Target, a SufE family protein from Archaea: MAKTIKETCGFLKERKEEITFLEGAERYQYILQIADNYERSNPFPPELKISGNKVPGCVSEAYVASEFKDGKMYYKCISDARTVFGYMAMLAEALSGLPPGEIVDNSKPCIDDFVKGTNVLGSLSPNRANAFGNVYRMMVERARQHL

Starting binder, a nanobody numbered sequentially along its chain: QVQLVESGGGLVQAGGSLRLSCAVSGRTSSVKFVGWFRQAPGKEREFVAGILWTGAFTYVADSAKGRFTISRDNAKNSVYLQMDSLKPEDTALYYCAALTRLGSRRMFEPEEYAYWGQGTQVTVSS

Predicted structure:
């Protein structure tokens, strides 16, 4: 009944397969469609664009908000950099609905597999790659606060 | 082990609209991507539009961009091609086809699709 880490890893594996199916302009279009669909379904509250939610080390504006409800973490994200936002949206969707302990203790292997398999860090500028890494670290730290 | 059946073709005047349906049955869990192709007399089959079975991505070829929309109904295992602002050059036999494996940049190639429908004729009069 509750979302499991296996479901999170399955989701990321599916996204990895879809990303690697596409190249060049089509992959870019895919990432933009992910961002657009996510933003439409998950509008970011403007009042949560505060310094405590800002992703460190990002030249573009990027924010992560979190909520702990009924023993589970829920994330929202936004970024002016649309390709970064598409990847942030995948992380937010993958990790939302999990208990904090699962995120802190068990999520890294499938996040690492996703990052490696898609080459997301090599496909971004150094600044954007650093910001993406910080998004995941923020999500884990927010979960740790509820253990 | 996947079957596809097209419907919705017909005769329409230029500027009109048609909605094609592709009903997918059999081992639908193996389907990864559905593409629409068309073939006019004396021409090669050409890619028109496609959709990931998850719904995460749609693509419409340049010749149809802004006029055609592809969508999927999860509950009915059906893919739709909404064709608006039809032109005489859209006249063709339209096929849906399925990939059961995702390969790099192979969505445009008819030879990569394992399963095909029988086709539905679209005729646009001037």
């Amino acid at each position: 009944m509750a979302k499991t880490i296996k479901e999170t890893c399955g989701f990321l594996k599916e996204r990895k397969e879809e990303i690697t199916f596409l190249e060049g302009a089509e992959r870019y279009q895919y990432i933009l469609q992910i961002a657009d669909n996510y933003e439409r379904s998950n509008p970011f509250p403007p009042e949560l664009k505060i310094s405590g939610n800002k992703v460190p080390g990002c030249v573009s504006e990027a924010y992560v908000a979190s909520e702990f409800k009924d023993g589970k973490m829920y994330y929202k994200c936004i970024s002016d950099a649309r390709t970064v936002f598409g990847y942030m949206a995948m992380l937010a969707e993958a990790l939302s609905g999990l208990p904090p302990g699962e995120i802190v203790d068990n999520s890294k292997p499938c996040i690492d597999d996703f990052v490696k398999g898609t080459n997301v860090l090599g496909s971004l500028s150094p600044n954007r790659a650093n910001a993406f890494g910080n998004v995941y670290r923020m999500m884990v730290e927010r979960a740790r606060q509820h253990l | 082990q996947v079957q596809l059946v097209e419907s919705g073709g017909g005769l329409v005047q230029a500027g009109g609209s048609l909605r094609l349906s592709c009903a997918v049955s059999g081992r639908t869990s193996s389907v990864k991507f559905v593409g629409w192709f068309r073939q006019a007399p004396g021409k090669e089959r050409e890619f028109v539009a496609g959709i990931l079975w998850t719904g995460a991505f749609t693509y419409v070829a340049d010749s149809a961009k802004g006029r055609f929309t592809i969508s999927r109904d999860n509950a009915k295992n059906s893919v739709y091609l909404q064709m608006d602002s039809l032109k005489p050059e859209d006249t063709a036999l339209y096929y849906c086809a399925a990939l059961t494996r995702l390969g790099s940049r192979r969505m445009f190639e008819p030879e990569e699709y394992a399963y095909w429908g029988q086709g539905t004729q679209v005729t646009v009069s001037s």

All structures and outcomes here come from computational prediction, not from experiment.

## Mutant 1

What does Phe33Leu+Phe57Ile+Ser104Gln+Arg105Lys do to the starting binder?

Prediction: It is strongly disfavored by the calculation. No reliable complex emerges, so the new contacts are unknown. Binder Phe57 originally lies against target Leu22, Gln29, Tyr30 and Gln33, a patch that isoleucine may cover poorly. The starting binder remains the working design.

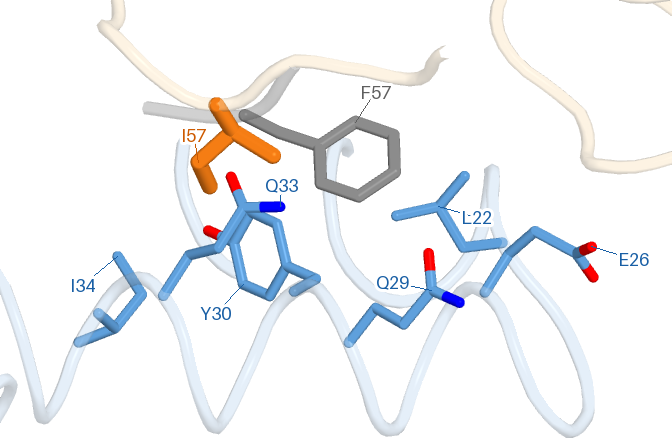
Phe57Ile overlaid on the earlier pose near target Leu22, Gln29, Tyr30 and Gln33, with the old side chain gray, the new one orange and target residues blue. Dashes in these pictures mark polar contacts in a single prediction; the text follows the consensus of the predictions, so the two can differ.

## Mutant 2

How does Leu52Phe+Thr54Ser in CDR2 fare?

Prediction: The predicted effect is positive, and this becomes the working design. Binder Phe52 keeps leucine's contacts with target Glu18, Phe21 and Tyr30 and also reaches Leu22. Binder Ser54 retains the hydrogen bond to target Glu18 but leaves Glu14, while binder Ala56 now meets target Tyr30. The larger ring plausibly fills this mostly hydrophobic patch better, though either substitution could contribute.

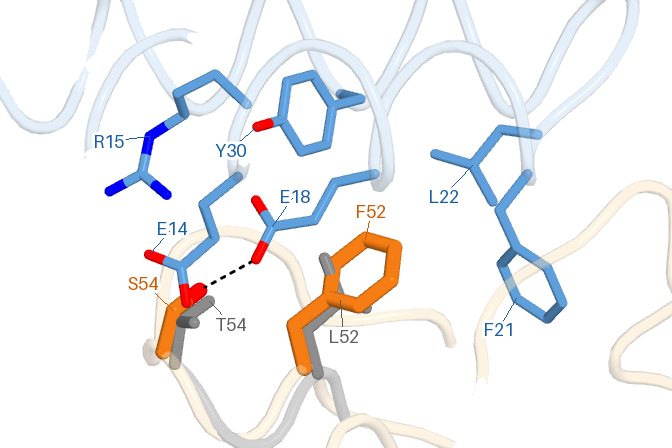
Leu52Phe+Thr54Ser beside target Glu14, Glu18, Phe21, Leu22 and Tyr30.

## Mutant 3

What follows from Phe52Arg+Ala56Thr+Phe57Pro+Arg105Ile?

Prediction: The mutant is far inferior by the score and is dropped. It cannot be placed reliably on the target. Two binder rings that contact target Leu22 and Tyr30 give way to a charged arginine and a backbone-constraining proline, probably dismantling the hydrophobic center of the interface.

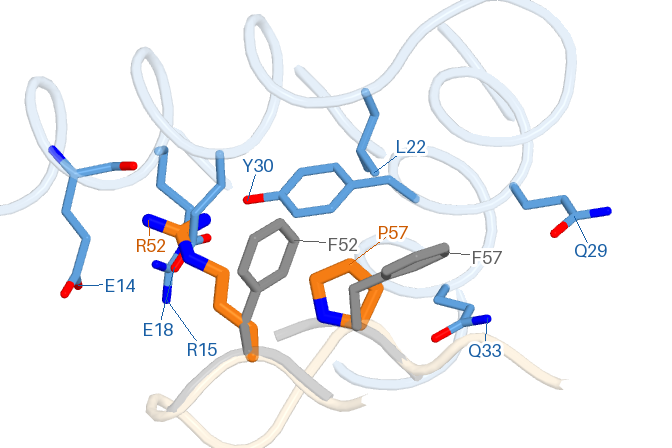
Phe52Arg+Phe57Pro overlaid on the earlier pose, near target Glu18, Leu22, Tyr30 and Gln33.

## Mutant 4

How does Phe52Pro+Ser54Arg+Phe57Tyr+Arg105Glu compare with the working design?

Prediction: It is predicted to be very damaging and is not kept. With no trustworthy pose, the cause is uncertain. Proline probably cannot replace the binder ring against target Phe21 and Tyr30, and arginine may be too long where serine bonds to target Glu18.

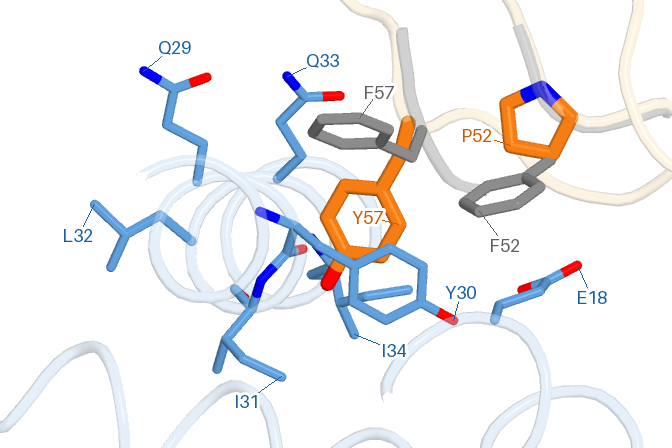
Phe52Pro+Phe57Tyr overlaid on the earlier pose, near target Glu18, Gln29, Tyr30 and Gln33.

## Mutant 5

What is the effect of Thr100Val+Gly103Glu in CDR3?

Prediction: The pair is predicted to be tolerated, with no real gain, so the working design stays. Binder position 100 has no lasting target contact before or after, and position 103 loses only a light touch on target Thr20 and Phe21. Binder Arg105 gains a hydrogen bond to the target's Thr20 backbone but approaches its like-charged Arg27, effects that may cancel.

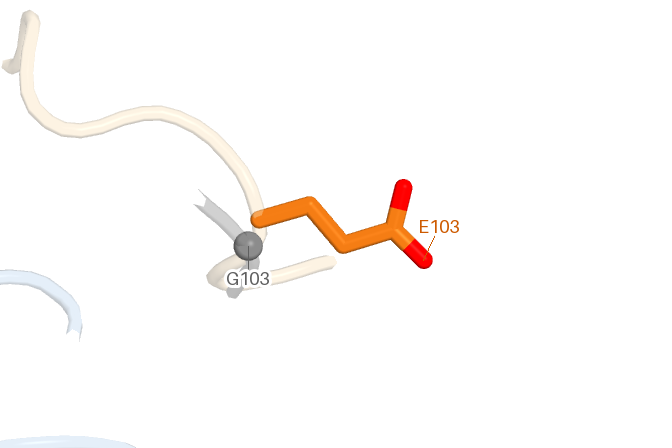
Gly103Glu, with no target residue close enough to draw.

## Mutant 6

Where does Phe52Ser+Leu102Gly leave the binder?

Prediction: The calculation heavily disfavors it, and it is discarded. No dependable complex is found. In the working design, Phe52 and Leu102 both rest against target Glu18 and Phe21, so shrinking them together likely removes much of the nonpolar cover on that helix.

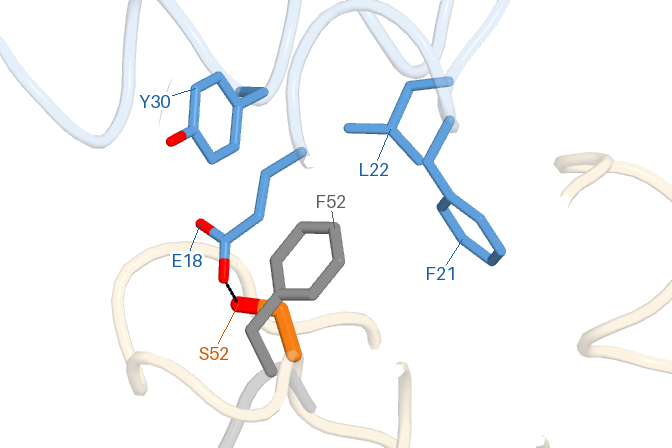
Phe52Ser with target Glu18, Phe21, Leu22 and Tyr30.

## Mutant 7

What happens with Phe52Leu+Ala56Ser+Leu99Arg+Ala114Asp?

Prediction: The predicted effect is negative, leaving the working design unchanged. Back as leucine, binder position 52 loses target Leu22, as does binder Met107. Binder position 56 trades packing on target Tyr30 for a hydrogen bond to Glu18. The binder's Arg99 still meets target Phe21, and its position 114 stays out of steady contact. Reduced hydrophobic packing may outweigh the new polar bonds.

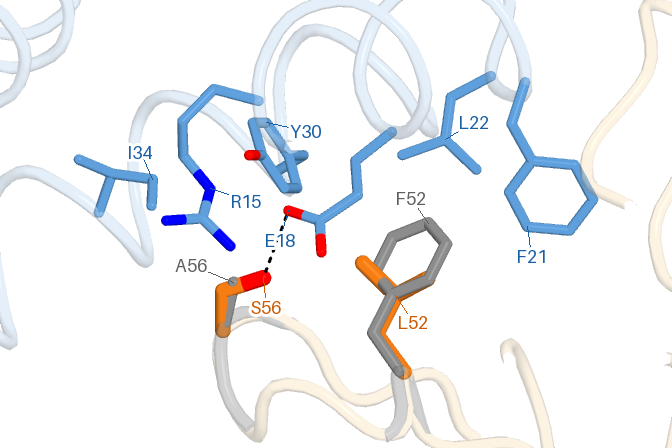
Phe52Leu+Ala56Ser among target Glu18, Phe21, Leu22 and Tyr30.

## Mutant 8

How does the interface respond to Ala56Ser+Phe57Pro?

Prediction: By the score, the result is much inferior, and neither substitution is kept. Binder Pro57 contacts target Tyr30, Gln33 and Ile34 but lacks the phenyl ring's reach to Leu22 and Gln29. Binder Ser56 leaves target Tyr30 and bonds to Asn37. Several hydrogen bonds appear, yet they seem unable to offset the lost packing or possible strain from proline.

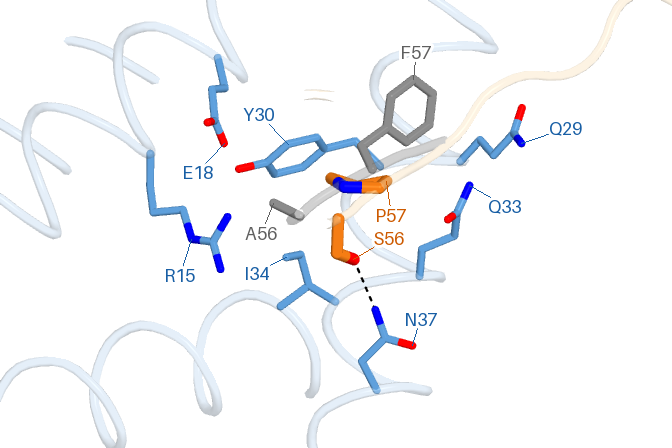
Ala56Ser+Phe57Pro near target Gln29, Tyr30, Gln33, Ile34 and Asn37.

## Mutant 9

What comes of Phe33Leu+Thr58Arg+Leu99Ile+Arg106Asn?

Prediction: This set is predicted to be advantageous, and all four substitutions enter the working design. Binder position 58 keeps its hydrogen bond to target Gln33, a backbone interaction that need not depend on the side chain. Binder positions 33 and 106 still only graze target Phe21, as position 99 now does too, and binder Met107 loses target Leu22 and Glu26. These contacts do not explain the gain.

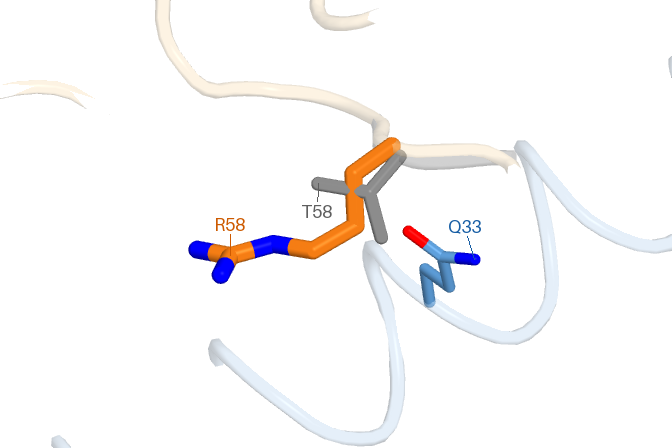
Thr58Arg beside target Gln33.

## Mutant 10

How does Leu33Met+Phe52Trp+Ala56Met+Arg105Gln perform?

Prediction: Its predicted effect is sharply negative, so it is set aside. The binder finds no convincing placement. Its Phe52 and Ala56 both sit against target Tyr30 in the working design, and enlarging the two together may crowd that surface.

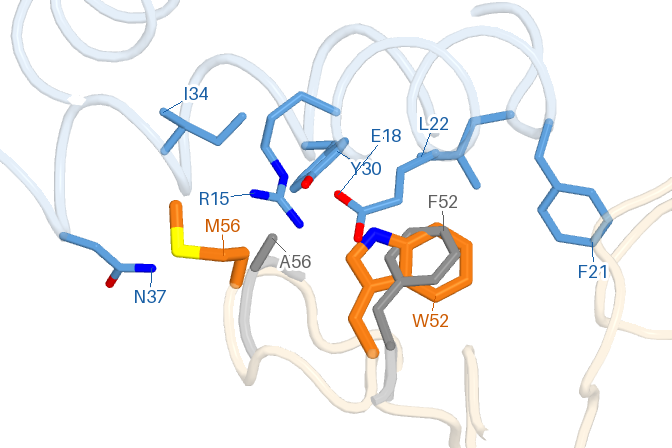
Phe52Trp+Ala56Met near target Glu18, Phe21, Leu22, Tyr30 and Ile34.

## Mutant 11

What does the calculation make of Phe52Lys+Tyr59Trp+Ile99Leu+Leu102Ile?

Prediction: The mutant is strongly disfavored, and the working design stands. Binder Lys52 forms a salt bridge with target Glu14 but gives up Leu22 and Tyr30. The pose shifts, separating binder Ser54, Ala56 and Phe57 from their respective target partners Glu18, Tyr30 and Gln29. One charge pair appears to be poor compensation.

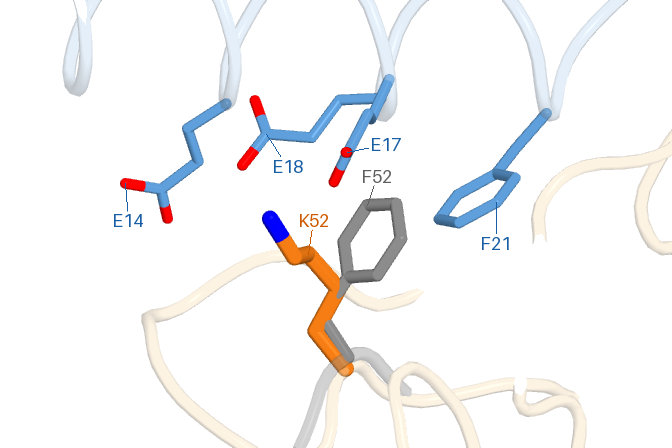
Phe52Lys with target Glu14, Glu17, Glu18 and Phe21, the old binder overlaid on the new pose.

## Mutant 12

What difference does Phe52Tyr+Asn106Trp make?

Prediction: The pair is predicted to be highly damaging and is not adopted. Binder Tyr52 keeps phenylalanine's packing partners and adds a hydrogen bond to the target's Glu18 backbone. Binder position 106 goes from brushing target Phe21 to lying against Glu23 and Glu26. The contacts do not account for the drop, though burying a hydroxyl or putting tryptophan against acidic residues could be costly.

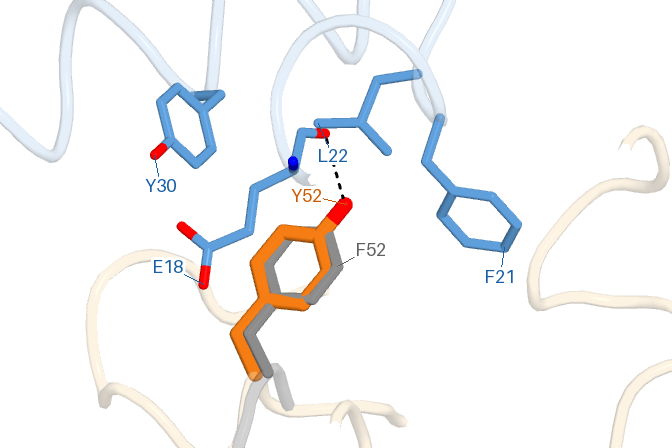
Phe52Tyr among target Glu18, Phe21, Leu22 and Tyr30.

## Mutant 13

How does Glu109Thr+Ala114Asp in CDR3 turn out?

Prediction: The predicted effect is about neutral, and the working design is retained. Neither position contacts the target steadily before or after, which probably explains why their charges matter little. Binder Leu33 settles against target Phe21 without evident benefit.

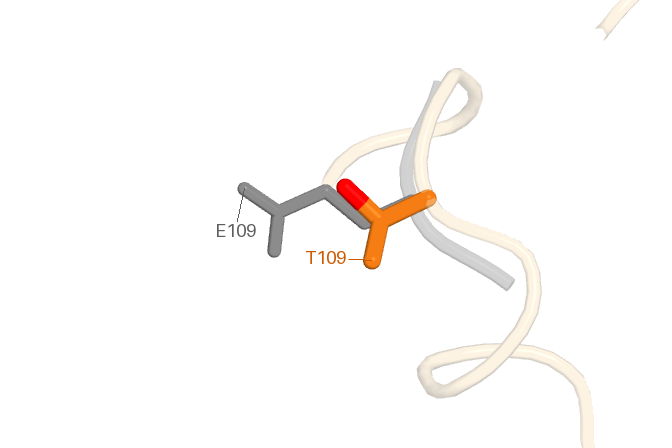
Glu109Thr, with no target residue near enough to show.

## Mutant 14

What results from Leu33Met+Phe52Arg+Arg58Tyr+Tyr59Arg?

Prediction: This mutant is greatly inferior by the score and goes no further. No credible pose is available. Arginine at binder position 52 would bring charge to target Phe21, Leu22 and Tyr30, while replacing binder Tyr59 removes a ring from target Glu26 and Gln29. Either could contribute.

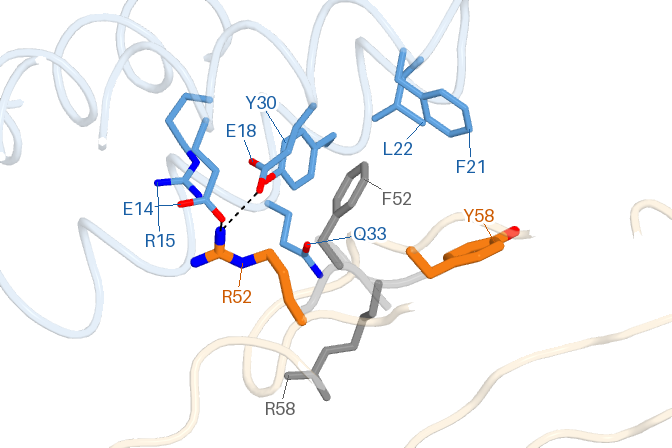
Phe52Arg+Arg58Tyr near target Glu18, Phe21, Leu22, Tyr30 and Gln33.

## Mutant 15

What does Leu33Asn+Phe108Asp do?

Prediction: The calculation disfavors it by a wide margin, so it is not carried forward. Binder position 33 loses its faint contact with target Phe21, and binder position 108 no longer rests on target Glu26. Aspartate may be repelled by that glutamate, or the two polar replacements may unsettle the nanobody's own loop packing.

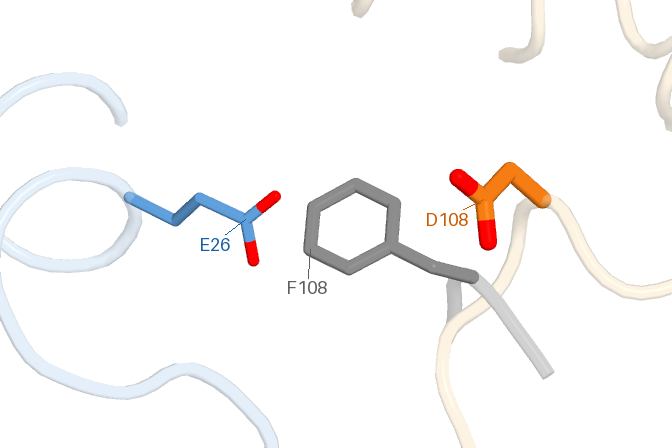
Phe108Asp beside target Glu26.

## What this target wants

The best design is mutant 9, far superior to the start by the score. It carries Phe33Leu+Leu52Phe+Thr54Ser+Thr58Arg+Leu99Ile+Arg106Asn, and its interface is predicted with confidence.

Final binder: QVQLVESGGGLVQAGGSLRLSCAVSGRTSSVKLVGWFRQAPGKEREFVAGIFWSGAFRYVADSAKGRFTISRDNAKNSVYLQMDSLKPEDTALYYCAAITRLGSRNMFEPEEYAYWGQGTQVTVSS

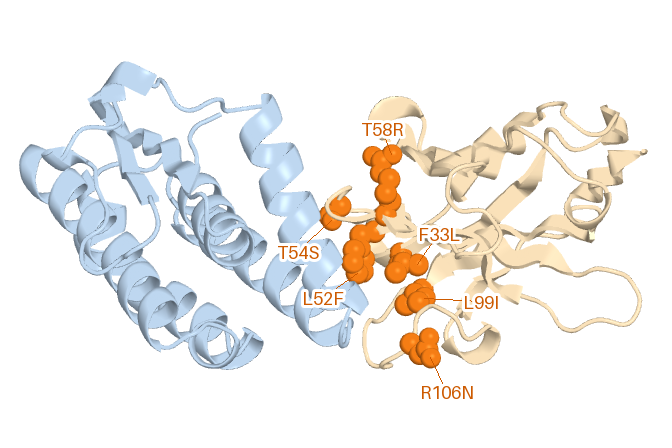
The final complex, with the target pale blue, the binder pale orange and side chains that differ from the start as orange spheres.

The predictions favor a CDR2 that covers target Phe21, Leu22 and Tyr30 with phenylalanines at binder positions 52 and 57. Around these, they favor a small hydroxyl side chain at 54 for target Glu18, a compact alanine at 56 against target Tyr30, a backbone hydrogen bond from 58 to target Gln33, and tyrosine at 59 along target Glu26 and Gln29. In CDR3, hydrophobic Leu102 and Met107 cover target Phe21, and Phe108 lies against target Glu26.

The calculation disfavors every mutant that replaces binder Phe52, Phe57, Leu102 or Phe108, although each also carries other substitutions, so no single effect is isolated. It tolerates the paired changes at peripheral binder positions 100 and 103, and 109 and 114. Overall, the predictions argue against putting proline, charge or extra bulk at the hydrophobic center, and against trading its packing for hydrogen bonds or a salt bridge.